# An antibody Fv against a Bacillota ArsR family regulator

The binder covered a largely helical surface of an ArsR family transcriptional regulator from Bacillota, where arginines and acidic residues lay among nonpolar side chains. The target sequence may represent a single domain.

Target: MDPEERELVRVYRALGDQTRLAMVRLLARREEMGCGELAEALDLTRPTLSYHTRILEESRLIDVRKEGAYRFYRLRRADVGRWAPAVLGTLKGDIES

Starting Fv: VH: QVQLQESGAELMKPGASVKLSCKTSGYDFNFGLMEWLKQRPGHGLEWVGEIIVNARNAKYNEKFKGRATFTADTSSNMAYMQLSSLTTEDSAIYYCARVNIFQTLLMAYWGQGTSVTVSS VL: DIVMTQSPSSLSVSAGEKVTLSCKSSQSLLDEDAKKHYLAWYQQKPGQAPKLLIYGASTRYSGVPDRFTGSGSGTDFTLTISSVQAEDLAVYYCQNNLSYPLTFGAGTKLELK

This is the structural model for those sequences.
């Protein structure tokens, strides 16, 4: 598998999770979110948040800015747009019938 | 099925404050954003702002500069908008609308609207 | 702020006719990263809250009849109703969903003759 295909698979695996998709959506709507805010928005414990944000960071879908003891997350929109532009645009608007 | 029920009509005097409520029935109150909108007769819709409900993180339209405040009570599934320093230009119908971060980022669910009348 | 301009302000047609409503934005609504136009259309019937019809400029929301079609790109968008029915009497709004503040057009009122 060539390096680009390997990266594509890693990105799809990172985005193949409901919690991580919600993180991406929130970060797309807010330029930047703190660790506490993101955890509260999704009702996550800090270890669970760290698990998910590490996966997104390792897939190069978010950047992490450290300010003292605080962490802030920002979406790498260009990278998301390169691999999975549909995630940025619209989500299924389907309502159960 | 998400349903939004807004509080009843309000008659107010200039300079007063009003607090409007929006109750969500359904599975996802805690996971999403609540949007607030203003509609004056003949003037269409105007976005007042939004709140990420569970994080209580709000973003406001600059036109409502410090006069609008959004809050939420997750134990009662209630979202609130307080609007202070009312003028007759605040006379409008105010809507709450729901955005669910697990389903869609669209304003697919709307309340029935609350009429606010400000007159001296 | 992105200004949304709708035309005409009102339109009177007979049942069964095809209508086209125009919406223009002061800036492109294309998000280069998402490769999508962040434009939505809403229908508001008398005495009711708005209902979402179209998002992403051209995607029908769930349950919206096939006679409603959204199209356009950049700064120019249209909503087409292929055969107007009595229940389509409403005001139609377009909305910028690209950037804050979220902004709406002034609406097009559709009336039946």
């Amino acid at each position: 598998m060539d390096p680009e295909e390997r990266e594509l698979v890693r990105v799809y695996r990172a985005l193949g999770d409901q919690t991580r998709l919600a993180m991406v959506r929130l970060l797309a709507r807010r330029e930047e979110m703190g660790c506490g805010e993101l955890a509260e928005a999704l009702d996550l414990t800090r270890p669970t948040l760290s698990y998910h944000t590490r996966i997104l960071e390792e897939s190069r879908l978010i950047d992490v800015r450290k300010e003292g003891a605080y962490r802030f997350y920002r979406l790498r929109r260009a990278d998301v747009g390169r691999w999975a532009p549909a995630v940025l645009g619209t989500l299924k608007g389907d309502i159960e019938s | 099925q998400v349903q939004l029920q807004e509080s009843g009509a309000e008659l107010m005097k200039p300079g007063a404050s009003v607090k409007l409520s929006c109750k969500t029935s359904g599975y996802d109150f805690n996971f999403g954003l609540m949007e607030w909108l203003k509609q004056r007769p003949g003037h269409g819709l105007e976005w007042v702002g939004e709140i990420i409900v569970n994080a209580r993180n709000a973003k406001y339209n600059e036109k409502f500069k410090g006069r609008a405040t959004f809050t939420a009570d997750t134990s009662s599934n209630m979202a609130y908008m307080q609007l202070s320093s009312l003028t007759t230009e605040d006379s409008a119908i105010y809507y709450c609308a729901r955005v669910n971060i697990f389903q869609t980022l669209l304003m697919a669910y709307w309340g029935q609207g609350t009429s606010v009348t400000v007159s001296s | 702020d992105i200004v949304m301009t709708q035309s005409p302000s009102s339109l009177s047609v007979s049942a069964g006719e095809k209508v086209t409503l125009s919406c223009k934005s002061s800036q492109s609504l294309l998000d280069e990263d998402a490769k999508k136009h962040y434009l939505a259309w809403y229908q508001q019937k008398p005495g009711q809250a708005p209902k979402l019809l179209i998002y992403g400029a051209s995607t029908r929301y769930s349950g919206v009849p096939d006679r409603f079609t959204g199209s356009g790109s950049g700064t120019d968008f249209t909503l087409t109703i292929s055969s107007v029915q009595a229940e389509d009497l409403a005001v139609y709004y377009c909305q910028n969903n690209l950037s804050y503040p979220l902004t709406f057009g002034a609406g097009t009122k559709l009336e039946l003759k």

Heavy chain (HC) and light chain (LC) residues were numbered sequentially along each chain, and residues without either prefix belong to the target. Initially, the HC loops spanned the target from Gln18 to Asp43, with HC Glu35 and HC Glu50 forming salt bridges to Arg29, and HC Glu50 also to Arg30. The LC reached these arginines, Arg77 and the stretch from Leu88 to Asp94.

All structures and effects on binding were computed, and none was measured. Each mutant was built from, and compared with, the best design so far, called the template.

## The CDR-L1 edge and CDR-H1

LC Lys36Ser was predicted to be beneficial. The lysine had rested against Gly89, whereas serine made no persistent contact. Elsewhere, HC Leu105 reached Gly89, LC Leu98 reached Lys92 and LC Tyr100 reached Leu91, while losing a hydrogen bond to Arg29. Removing a long, charged side chain may have let this stretch settle against the Fv. The mutant became the template.

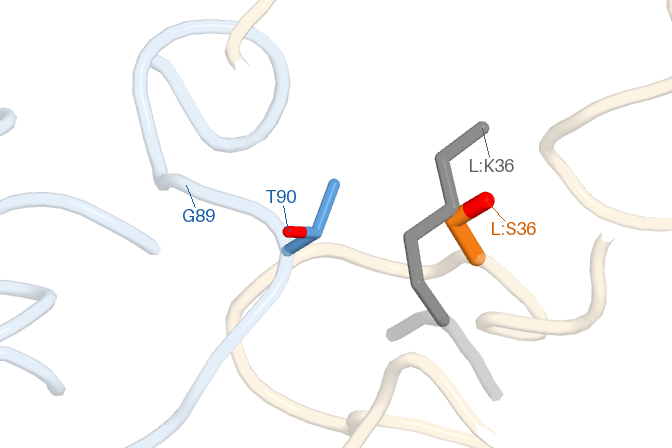
LC Lys36Ser near target Gly89 and Thr90, with the old side chain in gray, the new one in orange and target residues in blue. Here and below, any dashes link polar atoms that lie close in one sampled model; the text counts only contacts that most of the models share.

HC Leu33Arg with LC Asp33Pro was predicted to be severely damaging. No reliable binding arrangement emerged, so the new contacts were unknown. The leucine had lain against Arg29, which would probably repel another arginine, and proline could not reproduce the aspartate's salt bridge to Arg77.

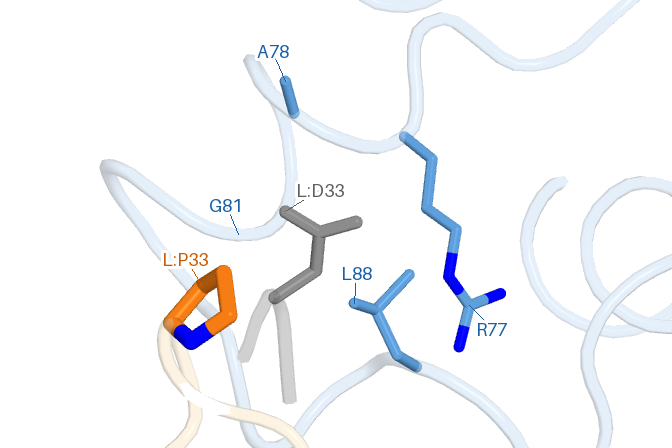
LC Asp33Pro, overlaid on the template's pose, near target Arg77, Ala78, Gly81 and Leu88.

## CDR-H2 and CDR-H3

With HC Asn54Arg and HC Ile101Leu, predicted binding was essentially unchanged, and the template was kept. The arginine preserved the hydrogen bond to the Glu40 backbone and added a salt bridge to Asp43. The leucine still touched Leu26 and hydrogen-bonded to Arg25 through its backbone, but no longer reached Ala22. Gains and losses may have offset each other.

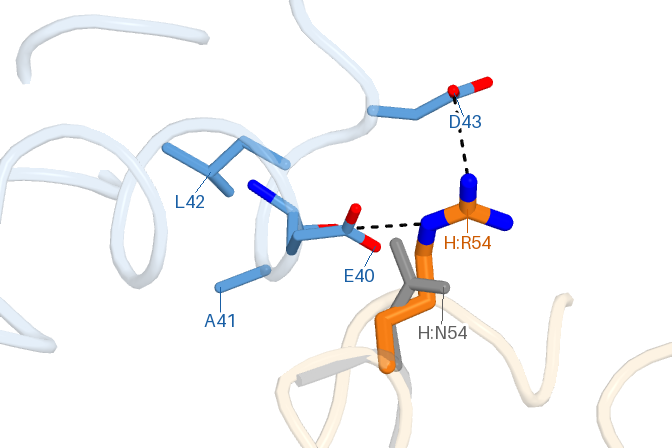
HC Asn54Arg beside target Glu40, Ala41, Leu42 and Asp43.

HC Ile101Gln plus HC Phe102Thr was expected to hurt greatly. The original pair had covered Gln18, Ala22 and Leu26, whereas the polar pair made only backbone hydrogen bonds to Arg25. The loss of nonpolar cover on this helix was the likely cause.

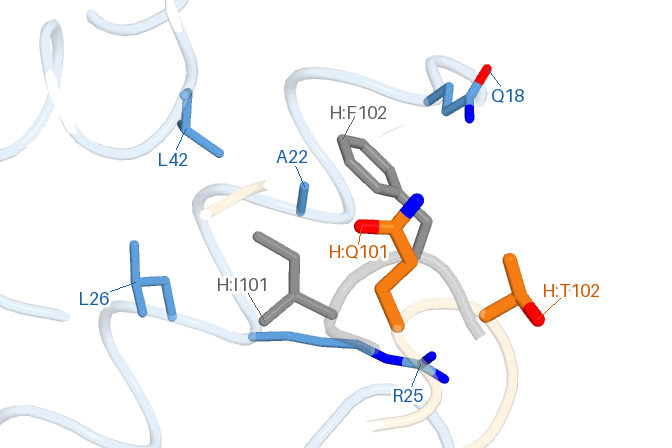
HC Ile101Gln and HC Phe102Thr facing target Gln18, Ala22, Arg25, Leu26 and Leu42.

Predicted binding was sharply reduced by HC Ala55Thr with HC Leu105Asp. Threonine added Glu40 to the alanine's contact with Ala41. Aspartate exchanged the leucine's packing against Arg25 and Gly89 for hydrogen bonds involving Arg29 and Gly89. The Fv shifted, losing salt bridges to Arg77 and Asp94. Partly burying a carboxylate may have been costly, even near arginines.

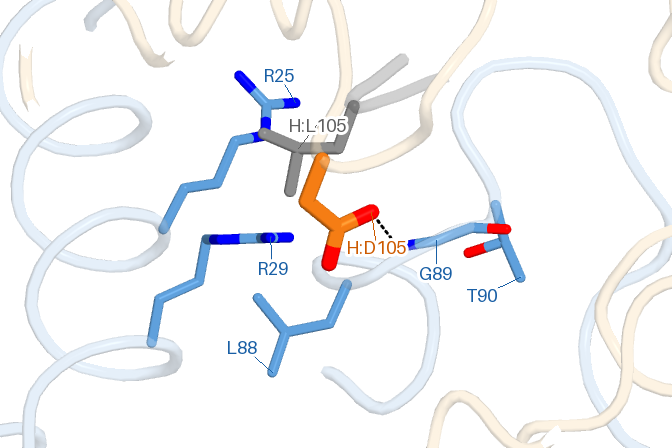
HC Leu105Asp among target Arg25, Arg29, Gly89 and Thr90.

## Around target Leu26, Arg29 and Arg30

HC Leu33Arg with LC Asn97Ser was predicted to be strongly deleterious, and the complex could not be modelled with confidence. In the template, the leucine contacted Arg29 and the asparagine hydrogen-bonded to Thr90. HC Leu33Arg had now appeared in both unresolved complexes, suggesting charge repulsion, although it was never tested alone.

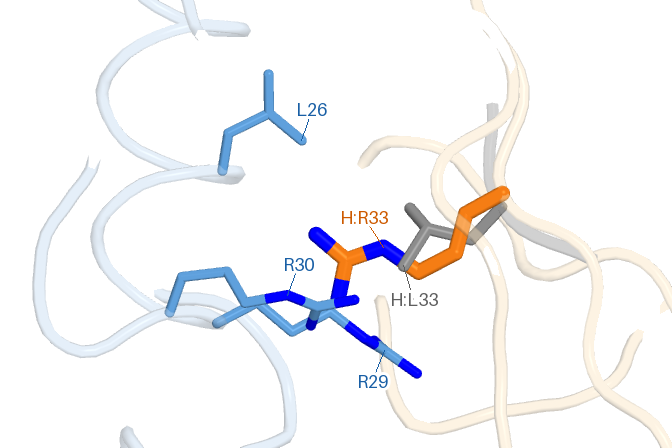
HC Leu33Arg, overlaid on the template's pose, near target Leu26, Arg29 and Arg30.

HC Ile52Phe alone was expected to hurt substantially. The ring kept the isoleucine's contacts with Leu26 and Arg30 and added Met33. However, the Fv moved, separating HC Lys59 from Asp94 and LC Tyr38 from Gly89. The ring was probably too bulky for this site.

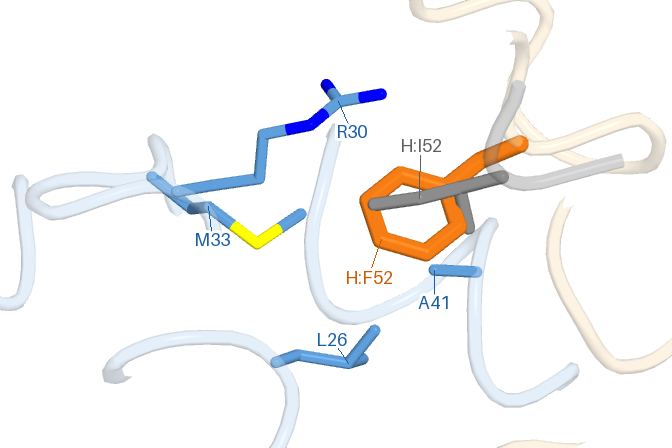
HC Ile52Phe beside target Leu26, Arg30, Met33 and Ala41.

HC Ile52Leu with HC Asn57Ser was predicted to be advantageous. Leucine stayed against Leu26 and exchanged Arg30 for Ala41. Serine retained the asparagine's hydrogen bonds to Arg30 and Glu37, added a backbone hydrogen bond to Arg30 and nestled against Glu37. HC Phe102 also reached Leu42, although HC Ile101 lost its Ala22 contact and Arg25 hydrogen bond. A closer fit of CDR-H2 could explain the gain, and both replacements entered the template.

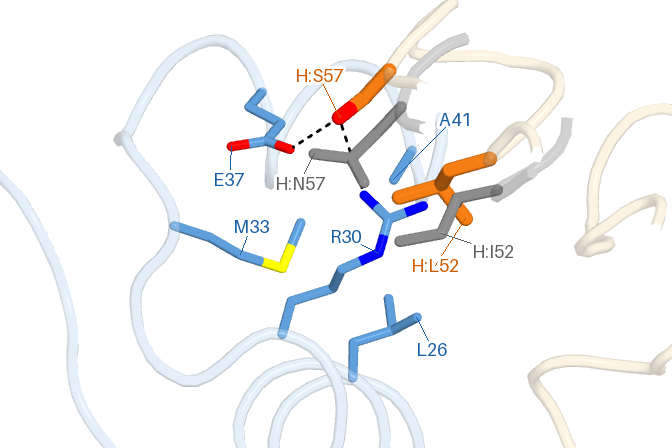
HC Ile52Leu and HC Asn57Ser among target Leu26, Arg30, Met33, Glu37 and Ala41.

## The CDR-H3 tip and the rim

HC Glu35Asp with HC Phe102Gly greatly reduced predicted binding. The shorter acid still paired with Arg29, but glycine offered only a backbone hydrogen bond to Arg25 where the ring had covered Gln18, Ala22 and Leu42. LC Asp33 also lost its salt bridge to Arg77. The missing ring seemed the likelier cause.

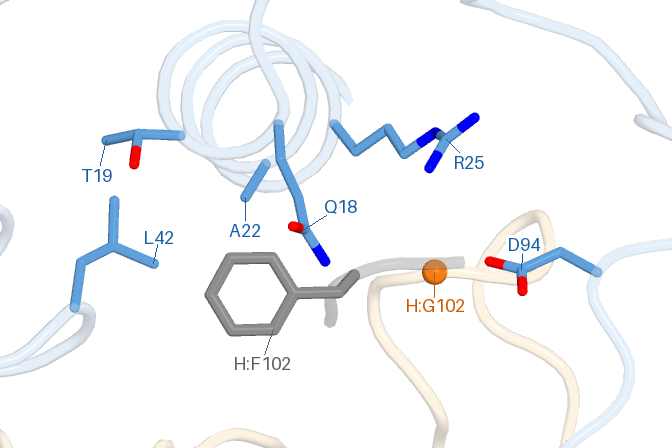
HC Phe102Gly near target Gln18, Ala22, Arg25 and Leu42.

HC Phe102Ile with LC Asp33Glu was predicted to be highly damaging. Isoleucine reached Gln18 and made a backbone hydrogen bond to Arg25, but left Ala22 and Leu42. Glutamate touched Arg77 without the aspartate's salt bridge. Either change could have contributed, but nonpolar character alone apparently did not reproduce the ring's reach.

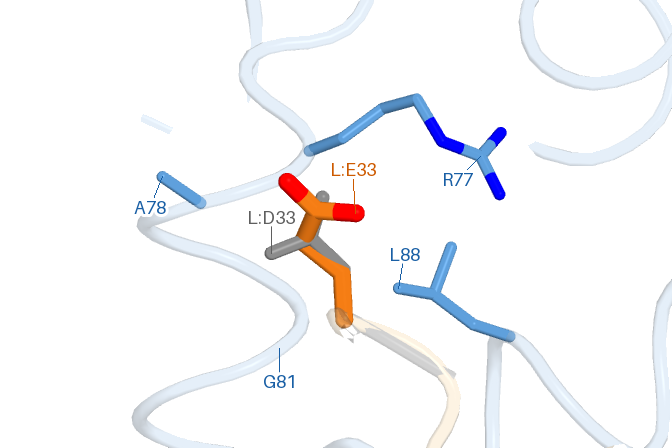
LC Asp33Glu near target Arg77, Ala78, Gly81 and Leu88.

Predicted binding fell steeply with HC Phe31Leu and HC Ser57Pro. Leucine kept the phenylalanine's contact with Leu42 but not with Asp43. Proline retained the backbone hydrogen bond to Arg30 but, lacking a hydroxyl, lost the side-chain bonds to Arg30 and Glu37. Both losses may have mattered.

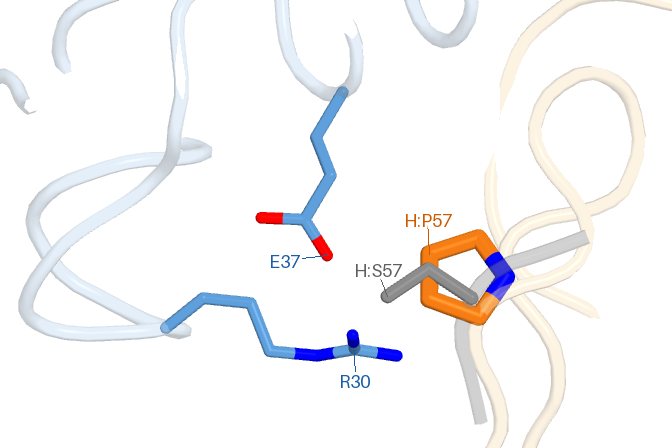
HC Ser57Pro beside target Arg30 and Glu37.

## Target Leu26 and the Leu91 loop

HC Leu33Phe with HC Thr104Leu was expected to help. Phenylalanine maintained the leucine's contact with Arg29 and extended to Leu26. HC Leu104 replaced the threonine's hydrogen bond to the Leu91 backbone with packing against that residue. Greater nonpolar burial was a plausible explanation, and both replacements were carried forward.

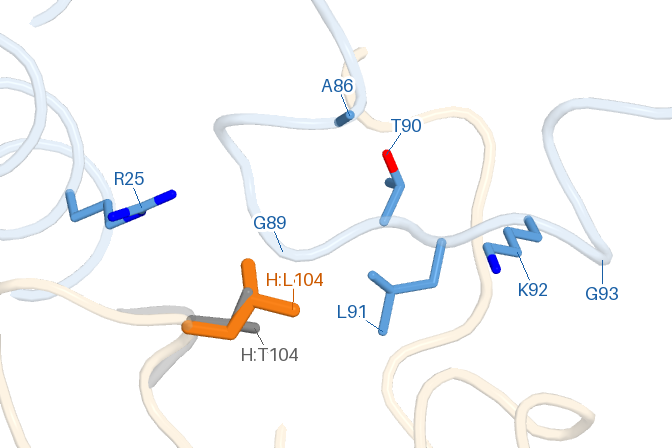
HC Thr104Leu near target Arg25, Ala86, Gly89 and Leu91.

HC Ala55Gly with HC Leu105Pro was predicted to be deleterious. Alanine had contacted Glu40 and Ala41, and leucine Arg25 and Arg29. Glycine merely grazed Glu40, proline only brushed the arginines and Thr90, and the Fv shifted. Reduced packing or altered loop geometry may have been responsible.

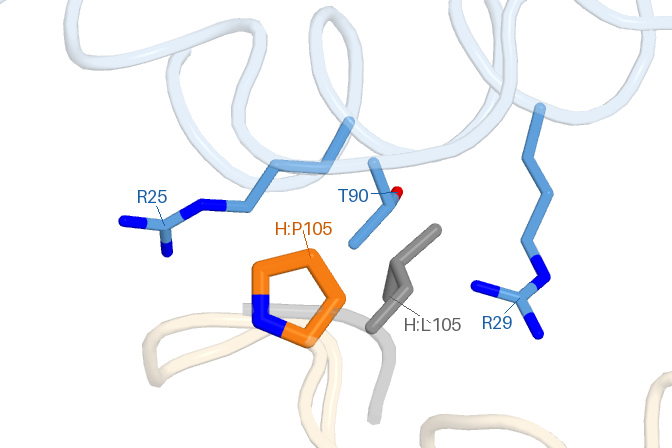
HC Leu105Pro near target Arg25, Arg29 and Thr90.

HC Leu104Lys was predicted to be neutral and was not adopted. Lysine gave up Leu91 and only skimmed Arg25 and Ala86, while HC Ile101 regained its Ala22 contact and Arg25 hydrogen bond. The packing against Leu91 thus appeared dispensable, hinting that HC Phe33 mattered more in the earlier pair.

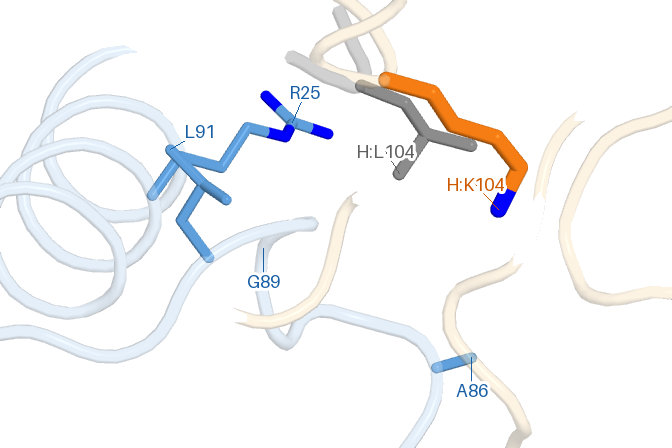
HC Leu104Lys near target Arg25, Ala86, Gly89 and Leu91.

## Target Asp43 and Arg77

Predicted binding was reduced by HC Phe31Ile with LC Asp31Gln. Isoleucine held Leu42 but lost Asp43, and HC Phe102 parted from Leu42. The uncharged glutamine touched Arg77 but could not replace the aspartate's salt bridge. The cost could have arisen at either site.

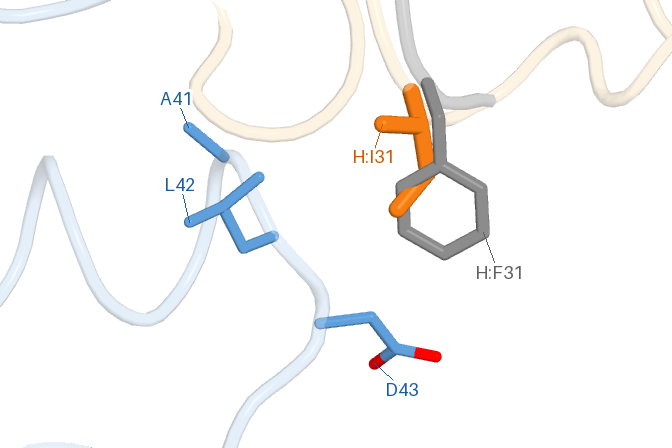
HC Phe31Ile beside target Ala41, Leu42 and Asp43.

HC Ile101Leu with LC Asp33Tyr was predicted to be tolerated, without a gain, so the template stood. Leucine contacted Leu26 as isoleucine had. The aspartate had only touched Arg77 in this template, so tyrosine sacrificed no salt bridge while extending to Ala78.

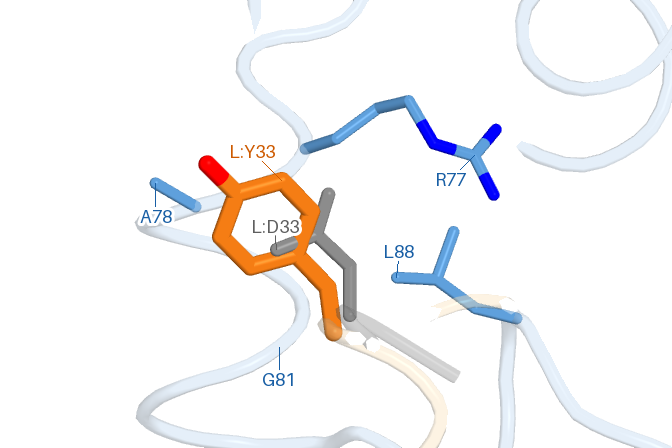
LC Asp33Tyr near target Arg77, Ala78, Gly81 and Leu88.

## The resulting interface

The best design carried HC Leu33Phe, HC Ile52Leu, HC Asn57Ser, HC Thr104Leu and LC Lys36Ser. Its interface was modelled with confidence, and its predicted binding was much improved over the starting Fv.

Final Fv: VH: QVQLQESGAELMKPGASVKLSCKTSGYDFNFGFMEWLKQRPGHGLEWVGEILVNARSAKYNEKFKGRATFTADTSSNMAYMQLSSLTTEDSAIYYCARVNIFQLLLMAYWGQGTSVTVSS VL: DIVMTQSPSSLSVSAGEKVTLSCKSSQSLLDEDAKSHYLAWYQQKPGQAPKLLIYGASTRYSGVPDRFTGSGSGTDFTLTISSVQAEDLAVYYCQNNLSYPLTFGAGTKLELK

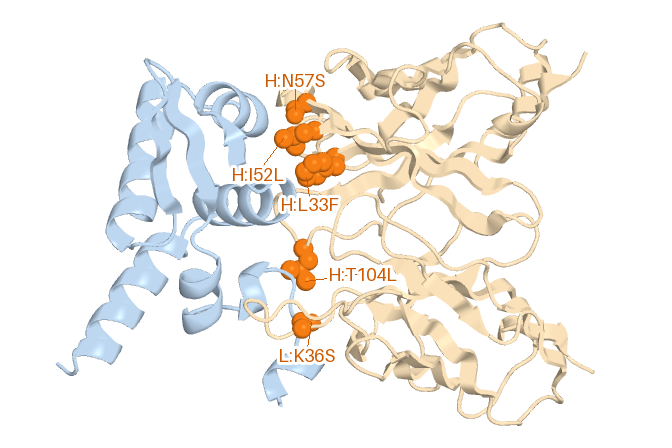
The final complex, with the target in pale blue, the binder in pale orange and side chains differing from the start as orange spheres.

Because most replacements were paired, many preferences remained inferences. The predictions favored nonpolar cover of the target helix bearing Ala22, Arg25 and Leu26: phenylalanine at HC 33 and HC 102, leucine or isoleucine at HC 52 and HC 101, and leucine at HC 105. At the rim, they favored phenylalanine at HC 31 and alanine at HC 55.

The favored polar contacts paired HC Glu35 and HC Glu50 with the central arginines, a small hydroxyl at HC 57 with Arg30 and Glu37, and LC Asp31 with Arg77. Serine was preferred to lysine at LC 36, while HC 54, HC 104 and LC 33 accepted some variation.

The predictions argued against positive charge at HC 33, an aromatic ring at HC 52, polar residues at HC 101 and HC 102, a smaller side chain at HC 102, aspartate at HC 105, and proline at HC 57 or HC 105.